The target is an HTH rpiR-type domain-containing protein from Ramlibacter.

Target sequence: MLDRIRSMGPRLPPAERRVGELALKDPAAFSRWPVSEIAKRSGVSTPTVVRFCRSLGYDGLTDLKERLARMTSTEPPHGR

Starting antibody Fv, numbered sequentially along each chain: VH: EVKLLESGPGLVQPSQTLSLTCTVSGFSLTDNIVSWVRQPPGKGLEWIAAITPFGLKLYNSALKSRLSINRDTSKSQVFLKMNSLQTEDTAIYFCTRRYQQSLFDYWGPGTMVTVSS VL: DIQMTQSPPSLSASLGDKVTITCQASQDVYDDLAWYQQKPGKAPRQLIRYASTLQLGTPSRFSGSGSGRDFSFSISNVASEDIASYYCLQDYDPRTFGAGTKLEIK

The two are predicted to dock like this:
């Protein structure tokens, strides 16, 4: 899932790329934020957050967040 | 070429379980969402269920207790089961897909299911 | 669950008329609304997505507008091939169709 965000990032519209950058920076936090907080922190509209998820092949934000939460809860922490 | 094709039993009796198969070609189930939509005769469209590329299963809340959606990605097939059939479940059952932003751009021809004793 | 109230349930129009169909969502669905045409015995066909974006092959006499909770769909210069049922579909959370509008030509 994170690899899909990295590989597709350059192909996304600029506003959707900002959402992707936020998701890569802190996936665990991203998975917990409501859509409004993700939109605010990315500097985009709420529909742009939903479009980002669909560009990656997810049904919407709930689908993406469920996948992220599963990955972050079962993977070792990154260094530091 | 993107194609979807539904198959099912045609006629079933009340209280039995409906089993439907959607066979797809021209796209991968690992990149596309497949949904089931039904339409009772002379009535409107009703979204029932979906399965996402990453295995999330979504159901119409009014029907959720009776539904199960599954897939076999290697066979390009999506399966819908509906328990405890009633005559009100008589409908044409369609499968349809979403690819990223493209919402239900391709549909199967539908399969008629009649629930009758 | 998001309810979609579609009006009117049926329309009768003369050739060349302009007709308008509306959908109202019970909650904000932003622009996540599509319009479908279904001819008798056929699968639905998407005409419009994101409230106003015409899909490839959709004649320009079809249009859509709105956002949030209130949406409109119009056919200018109604033609005989437009005899069909029309449905809105919200795609924000998860999916809900409107009840449909049957268009007949008198």
């Amino acid at each position: 899932m994170l690899d899909r965000i990295r590989s597709m990032g350059p192909r996304l519209p600029p506003a959707e790329r900002r959402v992707g950058e936020l998701a890569l920076k802190d996936p665990a936090a991203f998975s917990r934020w409501p859509v409004s907080e993700i939109a605010k922190r990315s500097g985009v509209s709420t529909p742009t957050v939903v479009r980002f998820c669909r560009s990656l092949g997810y049904d919407g934000l709930t689908d993406l967040k469920e996948r992220l939460a599963r990955m972050t809860s079962t993977e070792p922490p990154h260094g530091r | 070429e993107v194609k979807l094709l539904e198959s099912g039993p045609g006629l079933v009796q009340p209280s039995q379980t409906l089993s439907l198969t959607c066979t797809v070609s021209g796209f991968s189930l690992t990149d596309n969402i497949v949904s089931w939509v039904r339409q009772p005769p002379g009535k409107g469209l009703e979204w029932i269920a979906a399965i996402t590329p990453f295995g999330l299963k979504l159901y119409n809340s009014a029907l959720k207790s009776r539904l199960s959606i599954n897939r076999d990605t290697s066979k390009s097939q999506v399966f819908l089961k509906m328990n405890s059939l009633q005559t009100e479940d008589t409908a044409i059952y369609f499968c349809t897909r979403r690819y990223q932003q493209s919402l239900f751009d391709y549909w199967g021809p539908g399969t008629m299911v009649t629930v009758s004793s | 669950d998001i309810q979609m109230t579609q009006s009117p349930p049926s329309l009768s129009a003369s050739l060349g008329d302009k007709v308008t169909i509306t959908c109202q969502a019970s909650q904000d669905v932003y622009d996540d609304l599509a319009w479908y045409q279904q001819k008798p015995g056929k699968a639905p066909r998407q005409l419009i997505r994101y409230a106003s974006t015409l899909q490839l092959g959709t004649p320009s006499r079809f249009s859509g507008s709105g956002s949030g909770r209130d949406f409109s769909f119009s056919i200018s210069n109604v033609a005989s091939e437009d005899i069909a049922s029309y449905y809105c579909l919200q795609d924000y959370d998860p999916r809900t169709f409107g009840a449909g509008t049957k268009l007949e030509i008198k």

All structures and binding effects described here are computed, not measured.

## Variant 1: light Tyr92

When light p.Tyr92Lys is applied, contact with the target is predicted to weaken relative to the starting design, the first reference. Tyr92, in CDR-L3, rests against target Val50, whereas the lysine variant cannot be placed reliably. A flexible, charged side chain is probably a poor cover for this nonpolar spot.

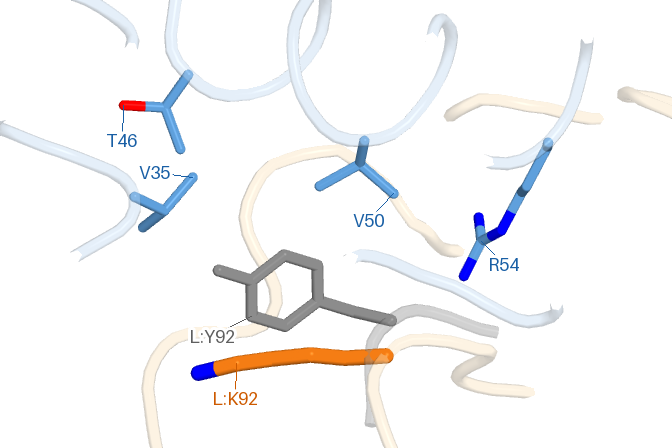
Light p.Tyr92Lys near target Val50 and Arg54, with the old side chain gray, the new one orange and target residues blue. Each close-up shows one of several predicted models, with close polar atoms joined by dashes; some don't hold up in repeat predictions, and the text doesn't count them.

## Variant 2: heavy Phe54 and Gln101, light Arg95

With heavy p.Phe54Tyr, heavy p.Gln101Ala and light p.Arg95Tyr, the modelled interaction suffers badly, and no dependable pose emerges. In the reference, Phe54 lies against target Arg4 and Tyr58, Gln101 hydrogen-bonds to target Ser55 and the Arg51 backbone, and Arg95 pairs with target Asp59. Losing those polar links may matter, but no change is tested alone.

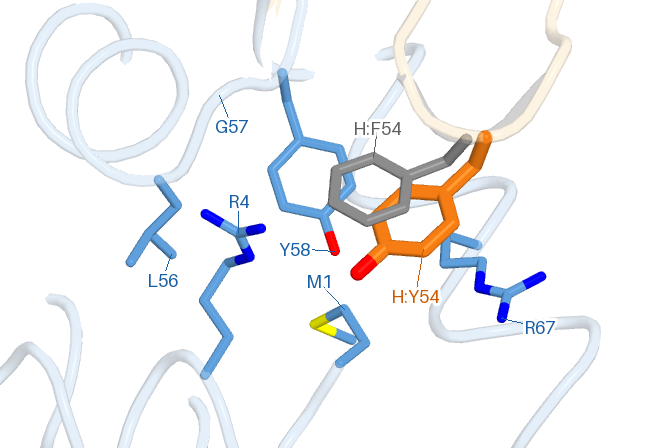
Heavy p.Phe54Tyr, overlaid on the reference pose, near target Arg4 and Tyr58.

## Variant 3: heavy Gln101, light Tyr30 and Tyr50

In the calculations, heavy p.Gln101Phe with light p.Tyr30Leu and p.Tyr50Lys appears to compromise binding severely, leaving the pose uncertain. Phenylalanine cannot reproduce the hydrogen bonds of Gln101 in CDR-H3, and leucine lacks the ring that Tyr30 lays on target Thr46 and Pro47. Lysine brings positive charge to where Tyr50 grazes target Arg51. Any of these could contribute.

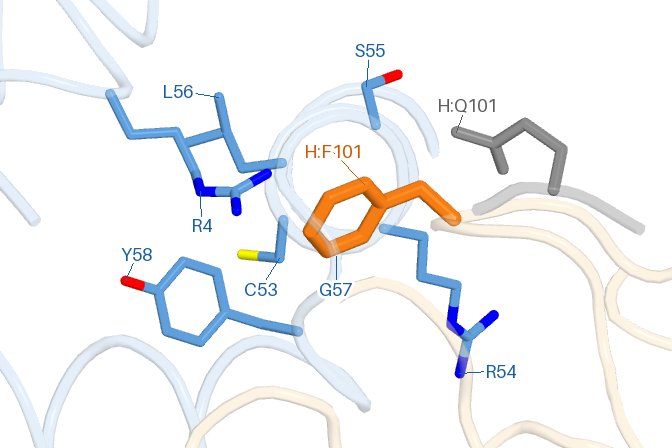
Heavy p.Gln101Phe, overlaid on the reference pose, near target Arg54 and Ser55.

## Variant 4: light Asp91

The expected effect of light p.Asp91Glu on affinity is strongly detrimental. Asp91, in CDR-L3, holds target Arg54 through a salt bridge and a hydrogen bond from its own backbone. Glutamate keeps the charge, so its extra length may be the difficulty, though no trustworthy pose is available to show this.

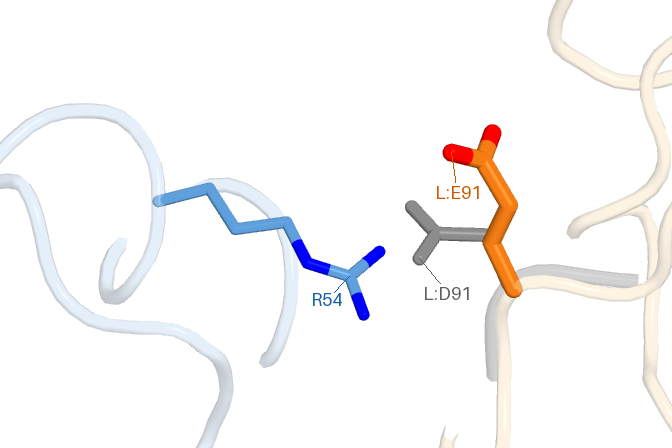
Light p.Asp91Glu, overlaid on the reference pose, beside target Arg54.

## Variant 5: heavy Thr30, light Tyr30 and Asp32

Predicted binding worsens with heavy p.Thr30Val and light p.Tyr30Gly and p.Asp32Ser. Thr30 only brushes target Arg4, but the CDR-L1 changes remove the ring covering target Thr46 and Pro47 and an acid paired with target Arg54. These losses are plausible causes, although the pose is unresolved and their effects cannot be separated.

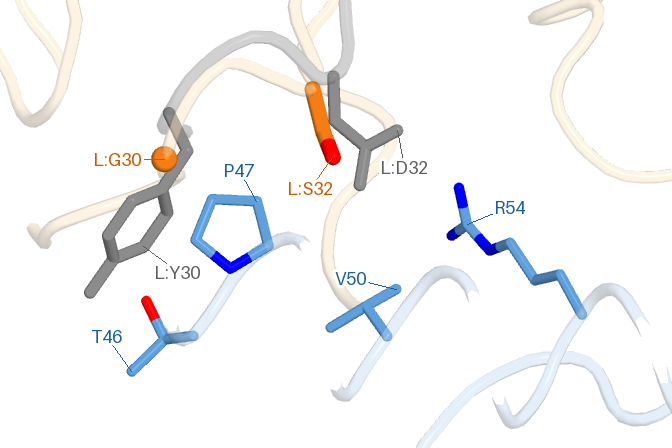
Light p.Tyr30Gly and p.Asp32Ser with target Thr46, Pro47 and Arg54.

## Variant 6: heavy Phe54, Leu56 and Leu103

Heavy p.Phe54Trp, p.Leu56Arg and p.Leu103Phe together produce tighter predicted binding than the reference. In CDR-H2, Trp54 leaves target Arg4, keeps Tyr58, and extends onto helical Asp63 and Arg67, hydrogen-bonding to Asp63. Where Leu56 merely leaned on that aspartate, Arg56 adds salt bridges to it and to target Glu66. Position 103 has no lasting target contact with either residue.

Elsewhere, heavy Arg98 gains a salt bridge and backbone hydrogen bond with target Asp59, while light Asp91 loses its bridge to target Arg54. A better match to the acidic helix face probably helps, but the credit belongs to the set. All three changes enter the reference.

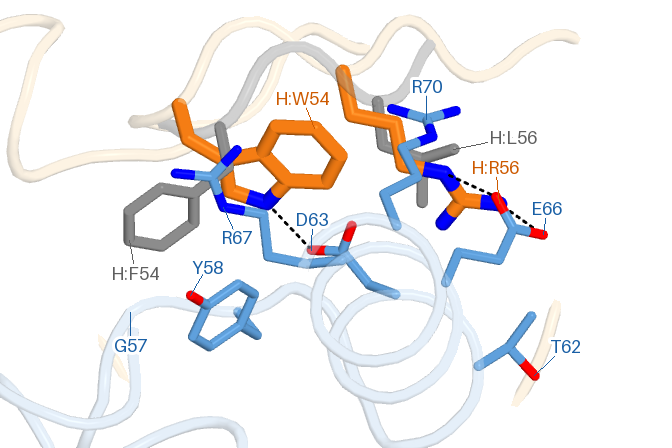
Heavy p.Phe54Trp and p.Leu56Arg with target Tyr58, Asp63, Glu66 and Arg67.

## Variant 7: heavy Trp54, Arg56 and Gln101

When heavy p.Trp54Phe, p.Arg56Leu and p.Gln101Gly are applied, contact with the target should weaken sharply. The reversions remove the polar groups that engage target Asp63 and Glu66, and glycine removes the amide serving target Arg51 and Ser55. No reliable pose remains. The starting design has one with Phe54 and Leu56, which casts suspicion on the glycine without isolating it.

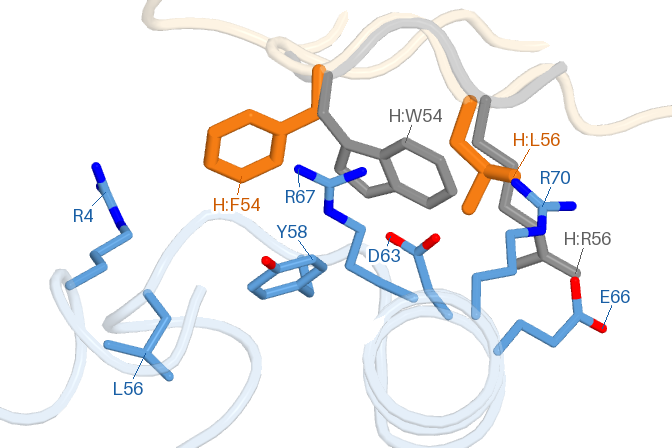
Heavy p.Trp54Phe and p.Arg56Leu, overlaid on the reference pose, near target Tyr58, Asp63 and Glu66.

## Variant 8: heavy Leu58

The modelled interaction between the target and the heavy p.Leu58Tyr variant suffers. Like leucine, the CDR-H2 tyrosine touches target Asp59, and it adds a hydrogen bond. However, heavy Arg56 loses its salt bridge to target Asp63, and light Asp91 comes close to the like charge of Asp59. These costs seem to outweigh the new bond.

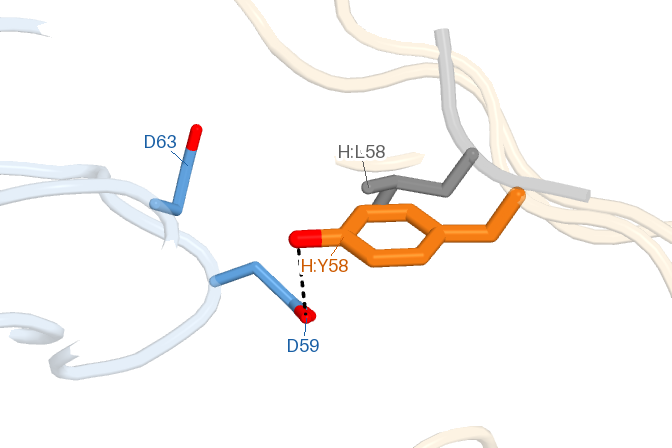
Heavy p.Leu58Tyr with target Asp59 and Asp63.

## Variant 9: heavy Thr52

In the calculations, heavy p.Thr52Val appears to boost binding. Thr52 in CDR-H2 scarcely reaches target Asp59 and Asp63, whereas valine, with a methyl in place of the hydroxyl, sits against Asp63. Heavy Trp54 gains contact with target Glu66 and Arg70, and heavy Arg56 packs against Glu66, suggesting that the whole loop seats more closely. Val52 joins the reference.

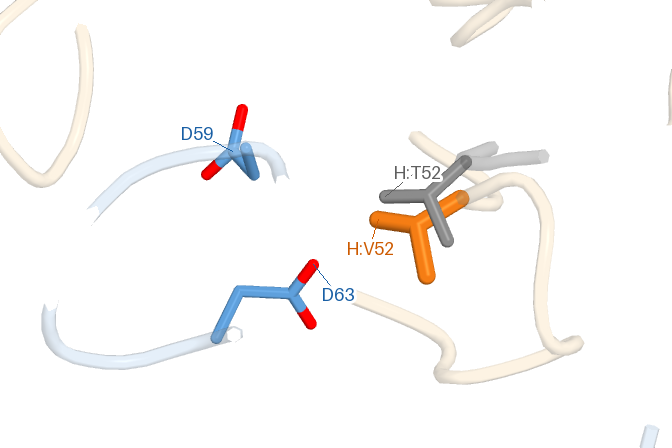
Heavy p.Thr52Val with target Asp59 and Asp63.

## Variant 10: methionine at heavy 98

The expected effect of heavy p.Arg98Met on affinity is severely detrimental, with no credible pose. Arg98, in CDR-H3, lies against target Arg54 despite their like charges, and grips both the carboxylate and backbone of target Asp59. Methionine is long but can supply neither polar bond, which probably costs more than relieving the repulsion gains.

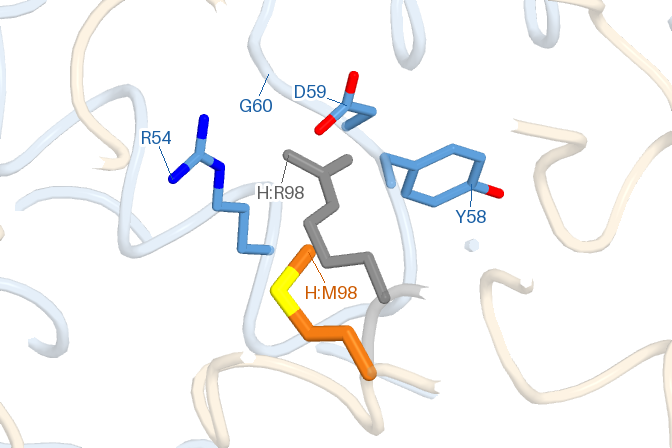
Heavy p.Arg98Met with target Arg54 and Asp59.

## Variant 11: histidine at heavy 98

Predicted binding with heavy p.Arg98His worsens. The shorter, mostly neutral histidine loses target Asp59 and only skims target Arg54, whose salt bridge passes from light Asp32 to light Asp91. Polarity without arginine's reach and charge seems insufficient.

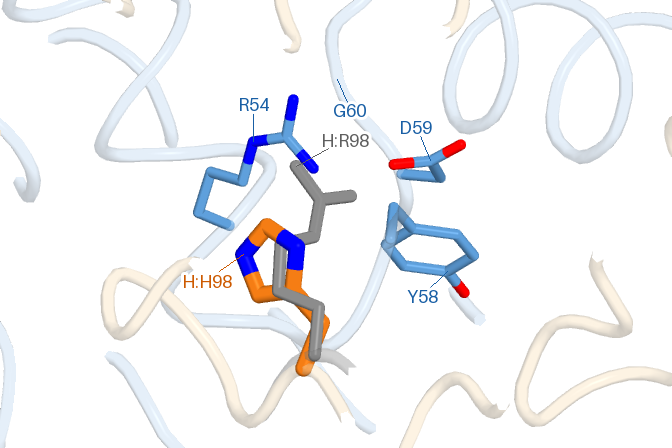
Heavy p.Arg98His with target Arg54 and Asp59.

## Variant 12: tyrosine at heavy 98

Heavy p.Arg98Tyr produces much looser predicted binding than the reference. The complex cannot be modelled with confidence, but an uncharged ring cannot replace the salt bridge to target Asp59, a likely weakness shared with methionine and histidine.

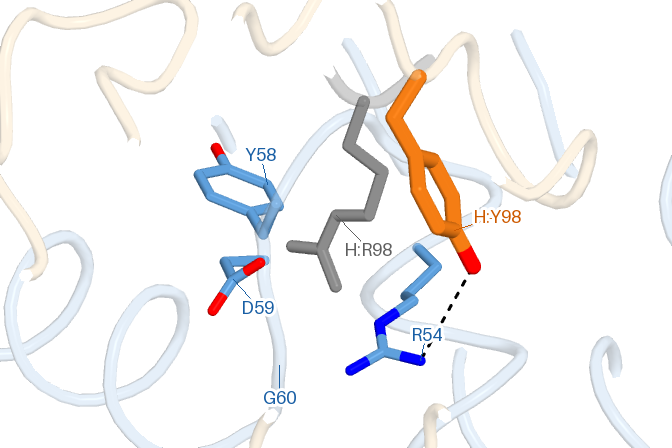
Heavy p.Arg98Tyr with target Arg54 and Asp59.

## Variant 13: heavy Arg56

When heavy p.Arg56Phe is applied, contact with the target should weaken greatly. Phenylalanine still lies against target Asp63 and Glu66, but the salt bridge to Asp63 disappears. Covering these acids without a countercharge is probably costly.

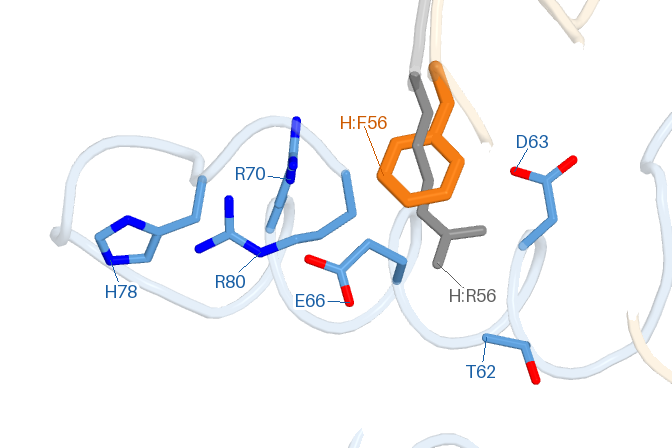
Heavy p.Arg56Phe with target Asp63 and Glu66.

## Variant 14: heavy Pro53

The modelled interaction between the target and the heavy p.Pro53Thr variant benefits. Proline in CDR-H2 hardly meets target Gly57, while threonine nestles against this loop residue and hydrogen-bonds to its backbone. Glycine leaves its main chain accessible, which likely suits a small polar partner. Thr53 joins the reference.

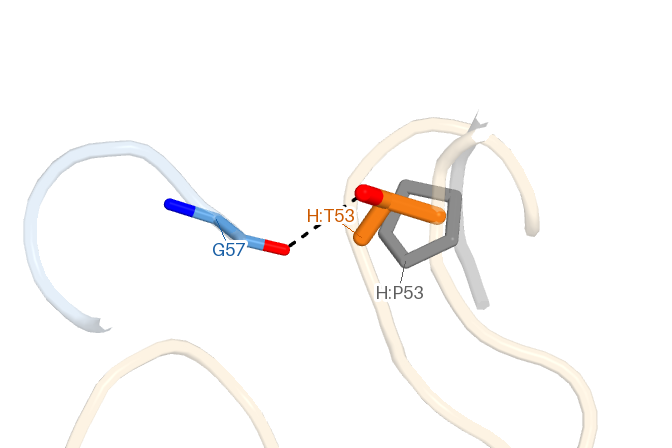
Heavy p.Pro53Thr beside target Gly57.

## Variant 15: light Asp91

In the calculations, light p.Asp91Pro appears to be roughly neutral, and the reference keeps aspartate. The backbone hydrogen bond to target Arg54 gives way to a faint contact. Possibly in compensation, heavy Arg98 bonds to the target Tyr58 backbone, and light Arg95 no longer crowds the like-charged Arg54. Asp91 has already lost its salt bridge, so its charge seems dispensable here.

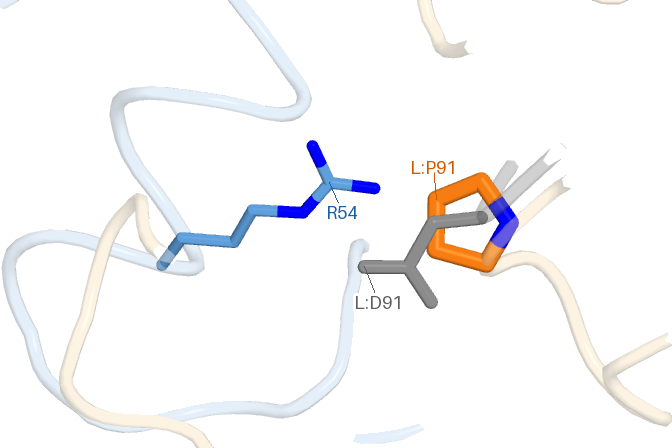
Light p.Asp91Pro beside target Arg54.

## Variant 16: tyrosine at heavy 98, with Thr53

Applied to the reference that now carries heavy Thr53, heavy p.Arg98Tyr is again expected to be strongly detrimental to affinity. This time a pose emerges: tyrosine packs against and hydrogen-bonds to target Arg54, and heavy Gln101 bonds to target Glu16. Neither gain seems to repay the lost hold on target Asp59.

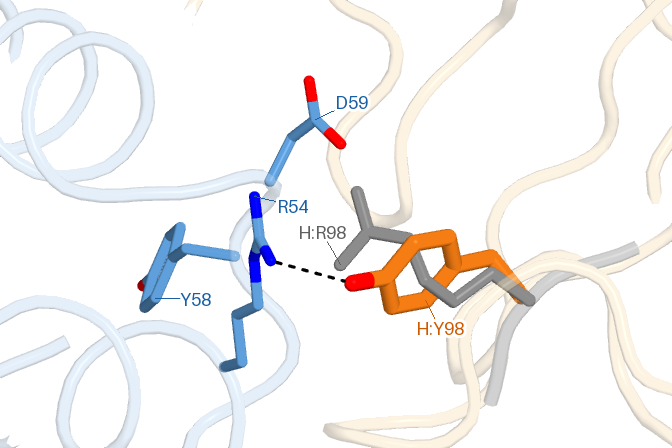
Heavy p.Arg98Tyr with target Arg54, Tyr58 and Asp59.

## Variant 17: light Asp31

Predicted binding with light p.Asp31Leu worsens. Asp31, in CDR-L1, forms a salt bridge with target Arg51, while leucine finds no stable contact. This basic part of the helix apparently favors an acidic partner.

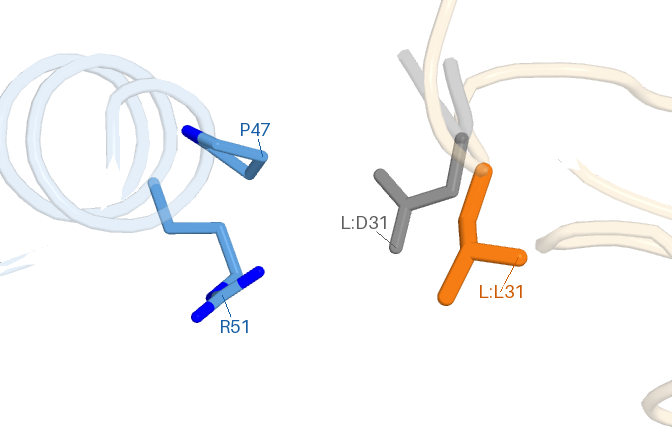
Light p.Asp31Leu with target Pro47 and Arg51.

## Variant 18: heavy Trp54 and Arg56, light Tyr50

Heavy p.Trp54Leu and p.Arg56Lys with light p.Tyr50Thr produce far looser predicted binding than the reference. Leu54 gives up tryptophan's hydrogen bond and its contacts along the target helix from Asp63 to Arg70, lying instead on Arg4, Gly57 and Tyr58. Thr50 loses the contact of Tyr50 with target Arg51. Heavy Val52 also slips off target Asp63, and heavy Gln100 loses its bond to the target Ser55 backbone. Lys56 still bridges to target Asp63 and Glu66, so the missing aromatic rings are likelier causes, though none of the changes is isolated.

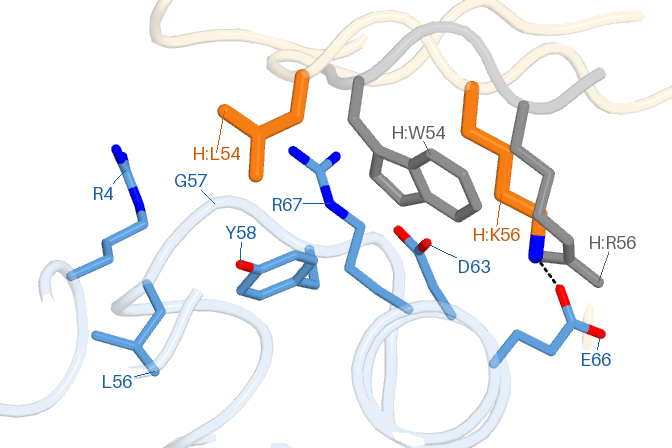
Heavy p.Trp54Leu and p.Arg56Lys with target Arg4, Tyr58, Asp63 and Glu66.

## The resulting design

The best design is variant 14, carrying heavy p.Thr52Val, p.Pro53Thr, p.Phe54Trp, p.Leu56Arg and p.Leu103Phe. It is predicted to bind far better than the start, with a confidently modelled interface.

Final sequence: VH: EVKLLESGPGLVQPSQTLSLTCTVSGFSLTDNIVSWVRQPPGKGLEWIAAIVTWGRKLYNSALKSRLSINRDTSKSQVFLKMNSLQTEDTAIYFCTRRYQQSFFDYWGPGTMVTVSS VL: DIQMTQSPPSLSASLGDKVTITCQASQDVYDDLAWYQQKPGKAPRQLIRYASTLQLGTPSRFSGSGSGRDFSFSISNVASEDIASYYCLQDYDPRTFGAGTKLEIK

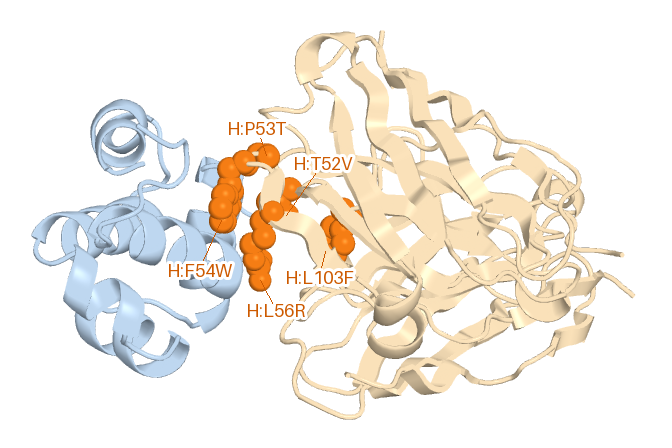
The whole final complex, with the target pale blue, the binder pale orange and side chains that differ from the start as orange spheres.

## What the target asks of a binder

The predictions favor positive charge opposite the target's acids: heavy Arg98 and light Arg95 at Asp59, and heavy Arg56 at Asp63. The two heavy-chain arginines have the clearest support from single changes. Around Arg56, they favor compact, nonpolar Val52, a small hydrogen-bonding Thr53 for the target Gly57 backbone, and probably a broad Trp54 spanning target Tyr58 and the adjoining helix.

The target's basic helix suits acids, with light Asp31 at Arg51 and, less directly tested, light Asp32 at Arg54. Heavy Gln100 and Gln101 supply hydrogen bonds around target Ser55, while light Tyr30, Tyr50 and Tyr92 cover target Thr46, Pro47, Arg51 and Val50. Of these glutamines and tyrosines, only Tyr92 is tested alone.

The predictions disfavor uncharged replacements at heavy 56, heavy 98 and light 31, lysine at light 92, and glutamate at light 91, where proline is tolerated. They also disfavor tyrosine at heavy 58, where a new hydrogen bond comes with the loss of a neighboring salt bridge.